User: A phenylalanine stands out at this site, on a short helix amid the target's glycine-rich loops. The target is a RidA family protein from Halobacteria, and the binder is a 76-residue helical miniprotein.

Target: MRKTILGPDVGAGLDLFDGVEGVEQLPHSEAVAVDFPEYRRVFISGTAAIDADGSVVAPGEAVEQLRTILATIEEMLALVDGDMRDVVRMKLISEALSEEEYLGVCRVRESFLPEGHDPASTMIESDDVGLEGMRLEVDADAVVPNGEWELEHARRE

Starting binder: SADANYWIYLVRLMKRVVKAYENSPDPKSKRAVEVMRRHIDFAHKHLNMNLFFAYMRERPDELEVIKKQIAKYLRQ

This is the structural model for those sequences.
């Protein structure tokens, strides 16, 4: 059974902490994909708005940070032959959002999610997402089918 | 793709260590809190993972102070 680990084995600066038990190892991967006969399961770690230069994108700007985060998740899915249709669960962990920010977050999510493929979703408010200026992070679970999705909508009576 | 997860984890850990020892009368802990606050302030001022670790790498004596205090915190 194939398992693909996404992300580097060594984080920037990890070598500085050699010999400090509990801090000398990378605690997790960016994502893990597991191959099954007819599909691939993908587990995406909490993703923050960090660009390729290592900078926090748009500090304090939750809506723009979400745009960067979802673009990053989309890029990770592409590495395992998936896309945003394949996301089946998403967790958004954020500092408190104003009403305007909440609506903006919803609009950005909608722009990345293909019609009919809305994932299961949880939103959690937290006092501390990481660093000052980081407003939110997102994790996601995906199922990448070998073929096309067959969508069915069921209603509760 | 940038590996931000370790950076965020480490900065959050350093904040917890500062909070744990900020009122300690021990001179080594007082020094460690001062050093760690400076590194945390640098992280928040620049918001760049690579600059943060470069700052640390250029200050090996301070890095050793940070490592010892983290190790002390984790043993409790």
């Amino acid at each position: 059974m194939r398992k693909t680990i996404l992300g580097p084995d060594v984080g920037a600066g990890l070598d500085l902490f050699d010999g400090v038990e509990g801090v000398e190892q990378l605690p997790h991967s960016e994502a893990v994909a597991v191959d099954f006969p007819e599909y691939r399961r993908v587990f995406i770690s909490g993703t923050a708005a960090i660009d390729a230069d290592g900078s926090v994108v748009a500090p304090g700007e939750a809506v723009e940070q979400l745009r960067t985060i979802l673009a990053t998740i989309e890029e990770m899915l592409a590495l395992v032959d998936g896309d945003m249709r394949d996301v089946v669960r998403m967790k958004l962990i954020s500092e408190a959002l104003s009403e305007e920010e909440y609506l903006g977050v919803c609009r950005v999510r909608e722009s990345f999610l293909p019609e009919g493929h809305d994932p299961a979703s949880t939103m959690i408010e937290s006092d501390d997402v990481g660093l000052e200026g980081m407003r939110l992070e997102v994790d996601a679970d995906a199922v990448v089918p070998n073929g096309e999705w067959e969508l069915e909508h069921a209603r509760r009576e | 793709s940038a590996d931000a997860n370790y950076w965020i984890y480490l900065v959050r850990l350093m904040k917890r260590v500062v909070k744990a020892y900020e009122n300690s009368p021990d001179p080594k802990s007082k020094r460690a809190v001062e050093v760690m606050r400076r590194h945390i302030d640098f992280a928040h001022k620049h918001l760049n993972m690579n600059l943060f670790f470069a700052y640390m790498r250029e200050r090996p004596d301070e890095l050793e102070v940070i490592k010892k205090q983290i190790a002390k915190y984790l043993r409790q």

How do they meet?

Reply: That residue is the target's Phe17. With neighboring Leu16, it forms a greasy patch covered by binder Leu10, Met56 and Leu63. The binder's first helix also reaches the target's Ile50 and Leu131, while a binder loop pairs backbones with target Val56. All structures and outcomes here are a model's estimates, with nothing measured.

User: Does V11L+N48Y change the binder's hold on the target?

Reply: Yes, the predicted hold weakens. Binder Leu11 meets target Leu131 just as valine does. Tyr48, however, only rests against target Asp53, Gly54 and Ser55, whereas asparagine hydrogen-bonds to the Asp53 backbone and to Ser55. Losing those bonds is the likelier cost.

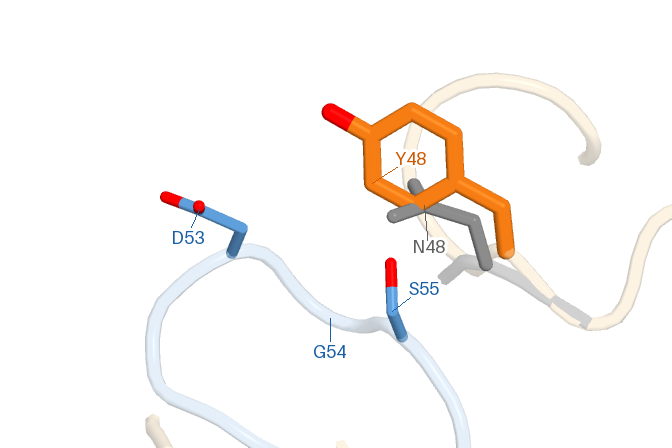
N48Y beside target Asp53, Gly54 and Ser55, with the old side chain gray, the new one orange and target residues blue. Each close-up shows one of several predicted models, with close polar atoms joined by dashes; only those that persist from model to model count as bonds in the text.

User: Any binding benefit from Y6F+K67R?

Reply: Yes, a predicted benefit, and both swaps carry forward. Binder Phe6 gives up tyrosine's hydrogen bond to the target's Val23 backbone and nestles among Gly13, Leu14, Phe17 and Val23, nonpolar surroundings that plausibly suit a bare ring. Binder Arg67 keeps lysine's bonds to the target's Leu16 and Asp18 backbones. Neither swap can be credited alone.

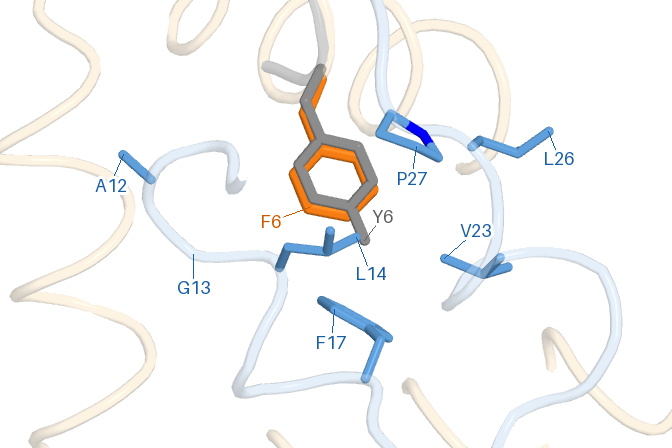
Y6F among target Gly13, Leu14, Phe17 and Val23.

User: Is the A2S+H44R design a better binder than the best design so far?

Reply: No, they are predicted to be on par, so neither swap stays. Binder position 2 hardly engages the target either way. Arg44 forms a salt bridge with target Glu132 but loses histidine's contact with Leu131, perhaps an even trade.

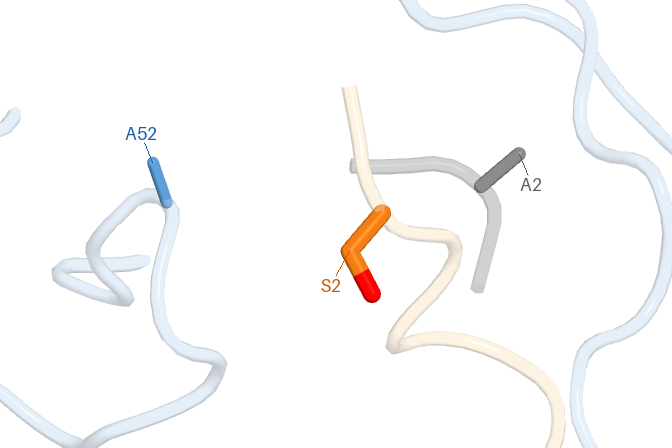
A2S near target Ala52, with the old binder laid onto the new pose.

User: Does N48Q+M56Q bind more tightly or more loosely?

Reply: Far more loosely, by prediction, and the binder cannot be placed reliably, so its new contacts are unknown. Glutamine may be too long for binder Asn48's hydrogen bonds, and it is a polar substitute for Met56 against the target's Leu16 and Phe17. Either could be responsible.

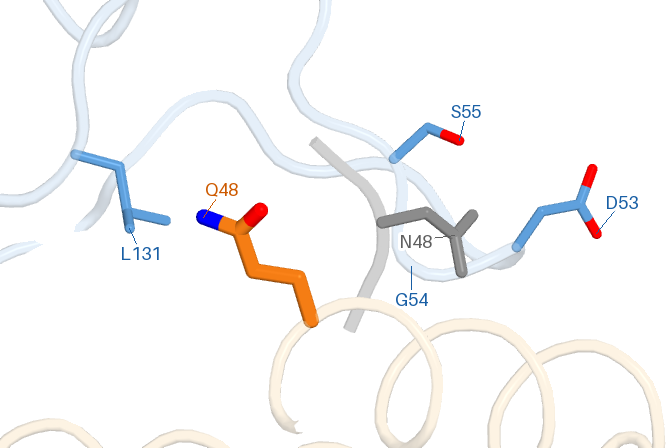
N48Q near target Asp53, Gly54 and Ser55, with the variant laid onto the earlier design's pose.

User: Does binding survive D3Y+F6M intact?

Reply: No, it is predicted to weaken. Binder Tyr3 spreads further than aspartate along the target's Pro8 to Ala12 loop, bonding to the Val10 backbone. But Met6 leaves the target's Gly13, Phe17 and Val23 and shifts toward Leu26 and His28. A flexible chain may fill that hollow less well than a ring.

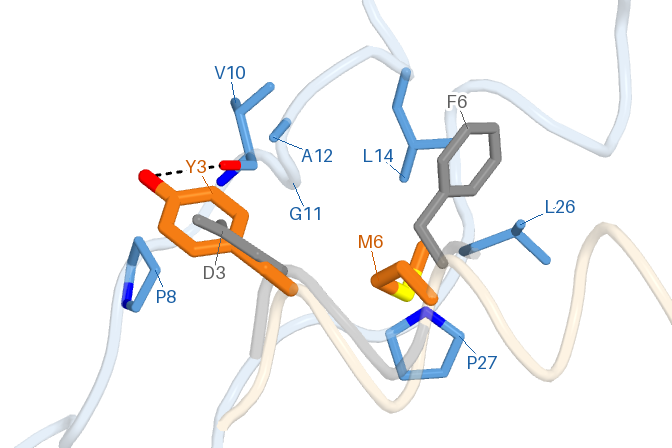
D3Y+F6M with target Pro8, Val10, Gly11, Ala12, Leu14 and Leu26.

User: Does N5R+Y9W+H44N+N50Y bind less well than the best design so far?

Reply: No, it is predicted to bind better, and all four swaps are kept. Binder Arg5 reaches beyond target His28 to Ser45 and the Gly46 backbone. Trp9 covers target Val23 and Leu26, where tyrosine only grazes Gly22. Asn44 bonds to the target's Glu132 backbone, and Tyr50 exchanges a hydrogen bond for broader contact with target Ala12, Asp53 and Gly54. The added coverage probably helps, though the credit is shared.

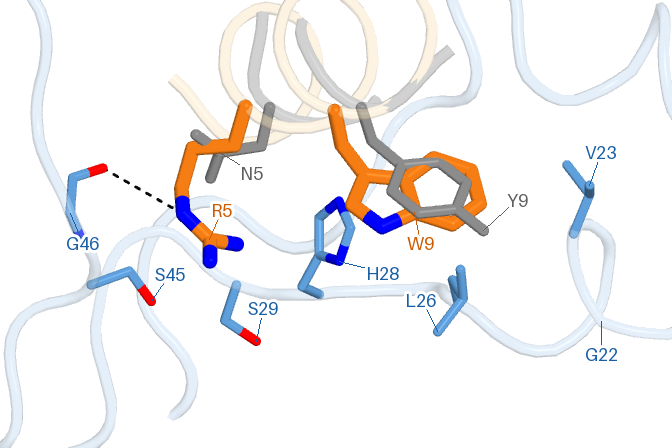
N5R+Y9W with target Val23, Leu26, His28, Ser45 and Gly46.

User: Does the hold change with D3L+L47Q?

Reply: Yes, the modelled hold slips. Binder Asp3 now hydrogen-bonds to the target's Gly11 and Ala12 backbones, which leucine's side chain cannot do. Gln47 retains leucine's contacts with target Val56 and Pro59 and adds a bond to the Glu132 backbone, so the contacts point more toward position 3.

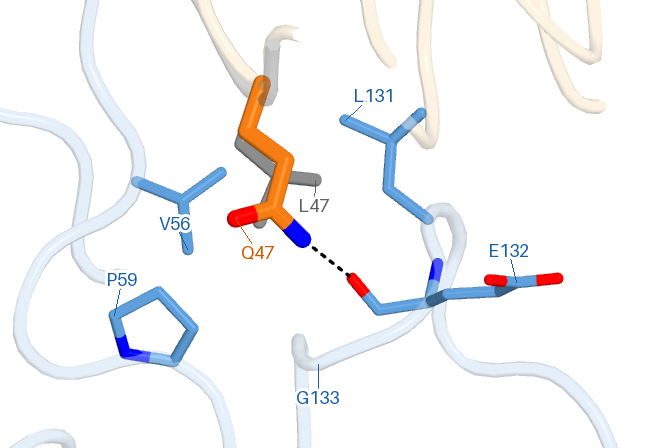
L47Q beside target Val56, Pro59 and Glu132.

User: Is anything gained from A4M+I8M?

Reply: No, the pair is a predicted liability. Binder Met4 adds target Ala48 to alanine's contact with Ile50, while Met8 keeps target Met134 but exchanges Ile50 for Gly130. Binder Arg5 and Trp9 lose touch with target Ser45 and Leu26, respectively, suggesting that the longer side chains nudge the helix.

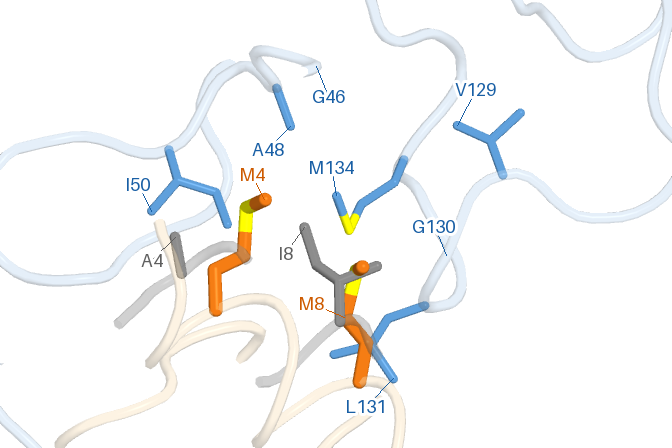
A4M+I8M around target Ala48, Ile50, Gly130 and Met134.

User: Does L13R+N44A make a better binder?

Reply: No, a poorer one in the predictions. Binder Ala44 still touches target Glu132 but lacks asparagine's hydrogen bond to its backbone. Binder Leu13 only brushes target Val23, and arginine finds no lasting partner. The missing bond may matter, but so might an effect on the binder's own fold.

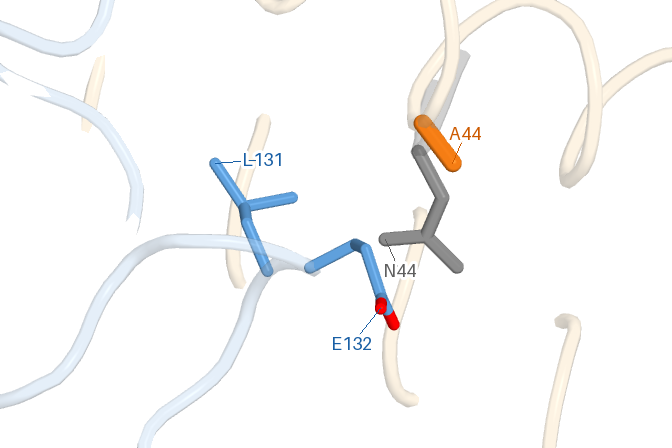
N44A beside target Leu131 and Glu132.

User: Is binding tighter or looser with F6Y+W7F+L47G+Y50N?

Reply: It is expected to be looser. Binder Tyr6 regains its bond to the target's Val23 backbone but leaves Gly13. Phe7 keeps target Leu131 while losing tryptophan's reach to Ile50 and Val56. Gly47 loses the backbone pairing with target Val56, and Asn50 scarcely reaches target Asp53. So much lost contact could explain the decline without singling out a swap.

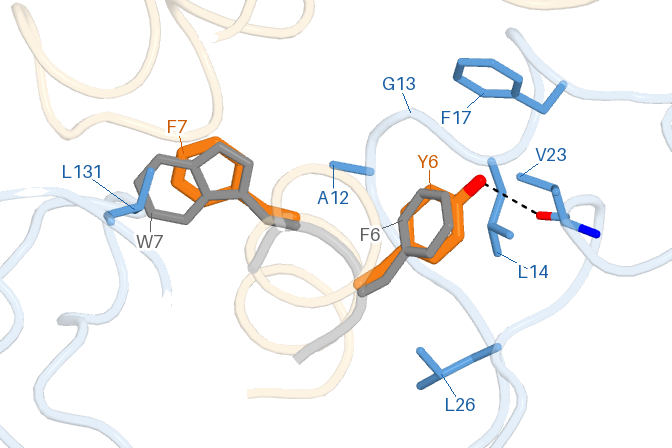
F6Y+W7F with target Gly13, Leu14, Val23, Leu26 and Leu131.

User: Does binding hold up under F6N+L63M?

Reply: No, computed binding weakens. Binder Asn6 hydrogen-bonds to target Asp9 and His28 but abandons Gly13 and Val23. Met63 covers target Leu16 and Phe17 as leucine does. The new polar bonds seem a poor exchange for the ring.

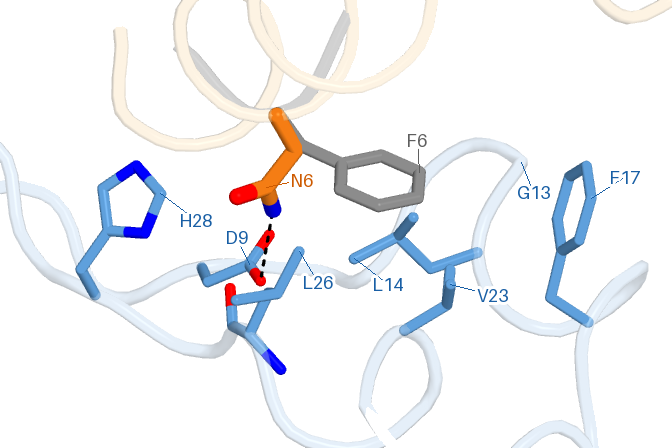
F6N with target Asp9, Gly13, Leu14, Val23 and His28.

User: Does the D3E+R12I+L13N+L63Q design bind less well?

Reply: Yes, less well, according to the model. Binder Glu3 keeps the bond to the target's Ala12 backbone but loses the one to Gly11. Gln63 bonds to the target's Leu16 backbone but leaves Phe17. Those are the likeliest costs, since Ile12 still meets target Gly130 and position 13 has little contact to lose.

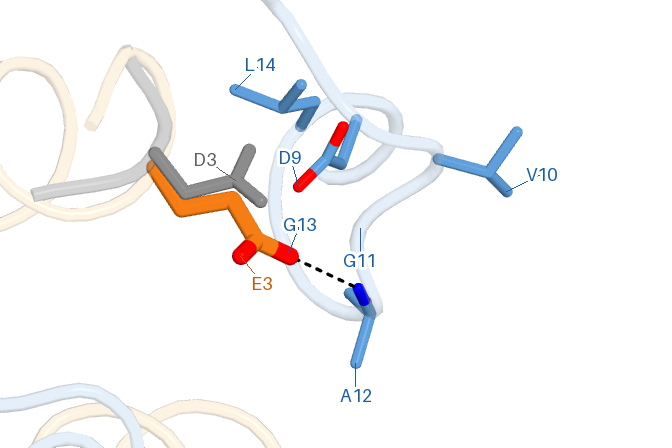
D3E along the target stretch from Asp9 to Leu14.

User: Does A2E+L10F+M56K+L63F alter the hold?

Reply: Yes, the predicted hold is far weaker, and no dependable arrangement emerges. Binder Leu10, Met56 and Leu63 all cover target Phe17, so two bulky rings and a charge could crowd and disrupt that patch. Binder Glu2 might also repel target Asp9. Without a structure to trust, these remain guesses.

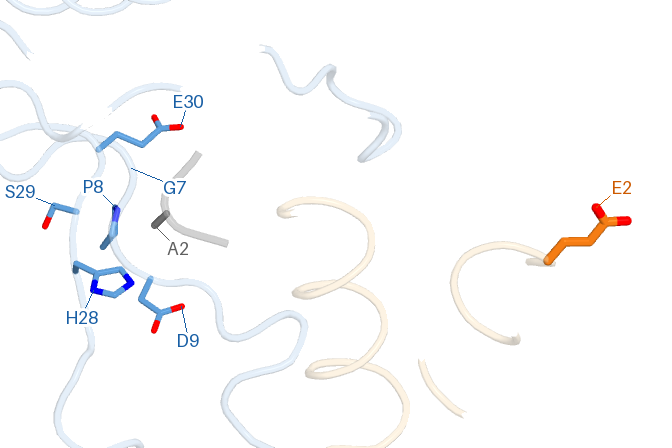
A2E near target Asp9, His28 and Glu30, with the variant laid onto the earlier design's pose.

User: Any benefit from R5Q+W7F+S29D+R67K?

Reply: None, as predicted binding falls. Binder Gln5 touches target His28 and Glu30 but loses Ser45 and Gly46, and Phe7 again misses target Val56. Binder position 29 stays off the interface, and Lys67 reproduces arginine's contacts. Shorter reach at positions 5 and 7 is the plausible cause.

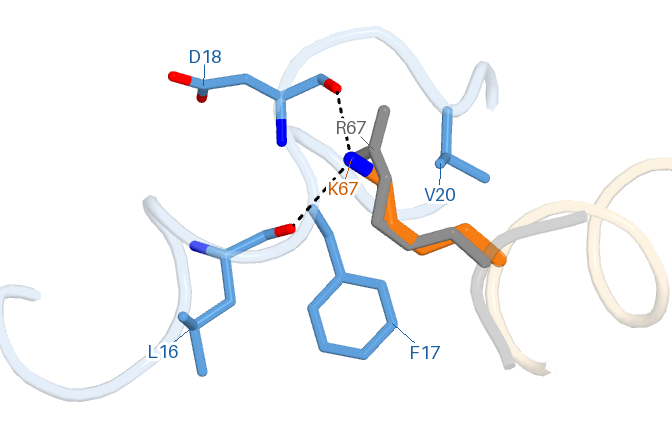
R67K beside target Leu16, Phe17, Asp18 and Val20.

User: Is R12K+M49L better than the best design so far?

Reply: Yes, it is the better predicted binder, and both swaps stay. Binder Lys12 rests on target Gly130 as arginine does, and Leu49 keeps methionine's backbone bond to target Gly54, so local contacts don't explain the gain. Elsewhere, binder Ala2 and Phe6 pick up target Val10, and Leu47 picks up target Leu131, hinting at a closer fit.

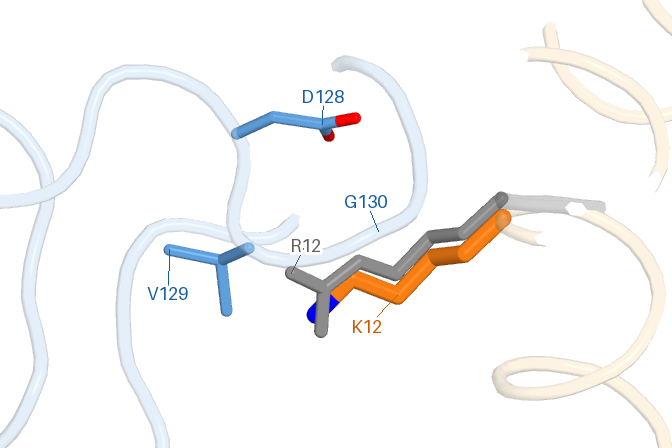
R12K beside target Asp128, Val129 and Gly130.

User: Does D3E+R5Y tighten or loosen binding?

Reply: It loosens it, by prediction. Binder Glu3 again misses the bond to the target's Gly11 backbone, perhaps because it is too long. Tyr5 lies against target His28 but lacks arginine's hydrogen bond to it and its reach to Ser45.

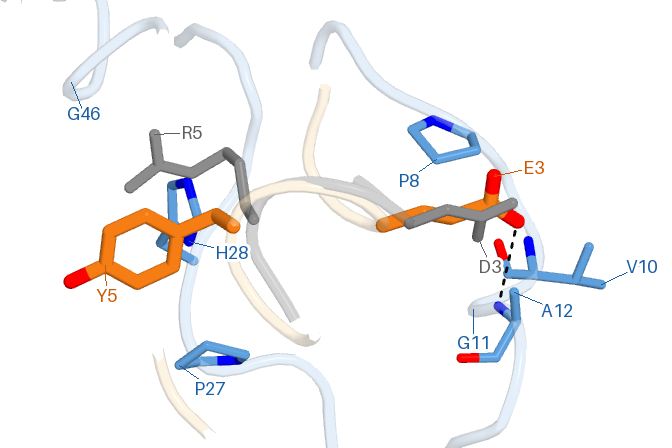
D3E+R5Y with target Gly11, Ala12 and His28.

User: Does binding come through R5N+F6T intact?

Reply: No, modelled binding weakens. Binder Asn5 retains only a touch on target His28. Thr6 bonds to target Asp9 but gives up the ring's contacts with Val10, Gly13, Leu14, Val23 and Leu26. As with asparagine there, polar bonding apparently fails to replace nonpolar contact.

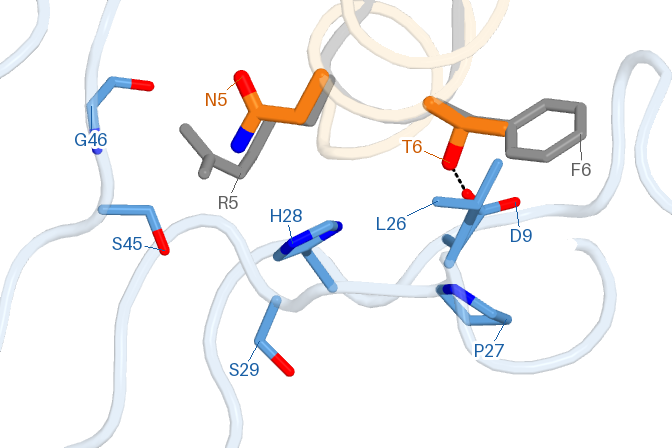
R5N+F6T with target Asp9, Leu26, His28 and Ser45.

User: Does I8T+L13A+A43M+L47I bind less well?

Reply: Yes, far less well in the predictions. Binder Thr8 loses isoleucine's contact with target Ile50 and only skims Met134. Ile47 loses the backbone pairing with target Val56, along with Pro59 and Leu131, possibly because its branching near the backbone reshapes the loop. Binder Met43 gains target Leu131, evidently too little to compensate, and Ala13 makes no lasting contact.

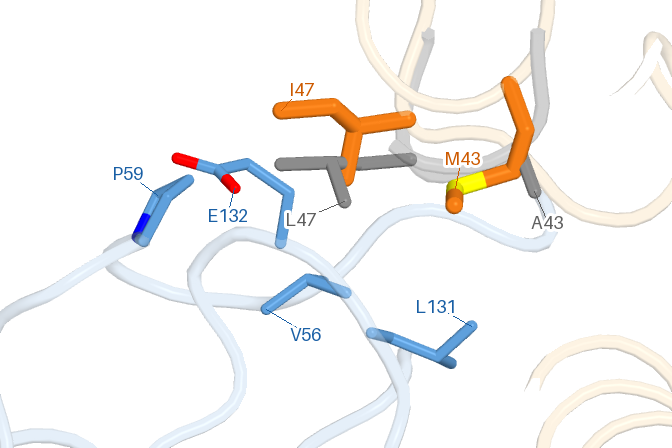
A43M+L47I with target Val56, Pro59, Leu131 and Glu132.

User: Which design is best overall, and what does this target want?

Reply: The best carries N5R+Y6F+Y9W+R12K+H44N+M49L+N50Y+K67R. It is predicted to bind far better than the start, with a confidently modelled interface.

Final binder: SADARFWIWLVKLMKRVVKAYENSPDPKSKRAVEVMRRHIDFANKHLNLYLFFAYMRERPDELEVIRKQIAKYLRQ

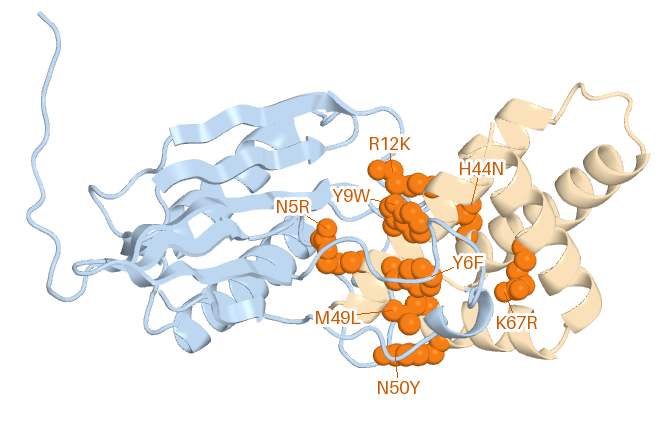
The final complex, with the target pale blue, the binder pale orange and side chains that differ from the start as orange spheres.

The swaps all come in groups, so each position's preference is an inference. The predictions favor nonpolar cover over the target's Leu16 and Phe17, supplied by binder Leu10, Met56 and Leu63. On the binder's first helix, they favor phenylalanine at 6 against target Leu14 and Val23, tryptophans at 7 and 9, and compact Ala4 and Ile8 against target Ile50. Binder Leu47 and Tyr50 cover the target's stretch from Asp53 to Pro59.

The favored polar groups have just enough reach, often to the target's backbone: binder Asp3 to Gly11 and Ala12, Asn44 to Glu132, Asn48 to Asp53 and Ser55, and the long Arg5 to His28 and Ser45. Binder Arg67 bonds to the target's Leu16 and Asp18 backbones, though lysine makes the same contacts.

The predictions argue against polar or charged residues at binder position 56, small polar ones at 6 or 8, larger ones at 3 or 48, and glycine or isoleucine at 47, where the backbone pairs with target Val56.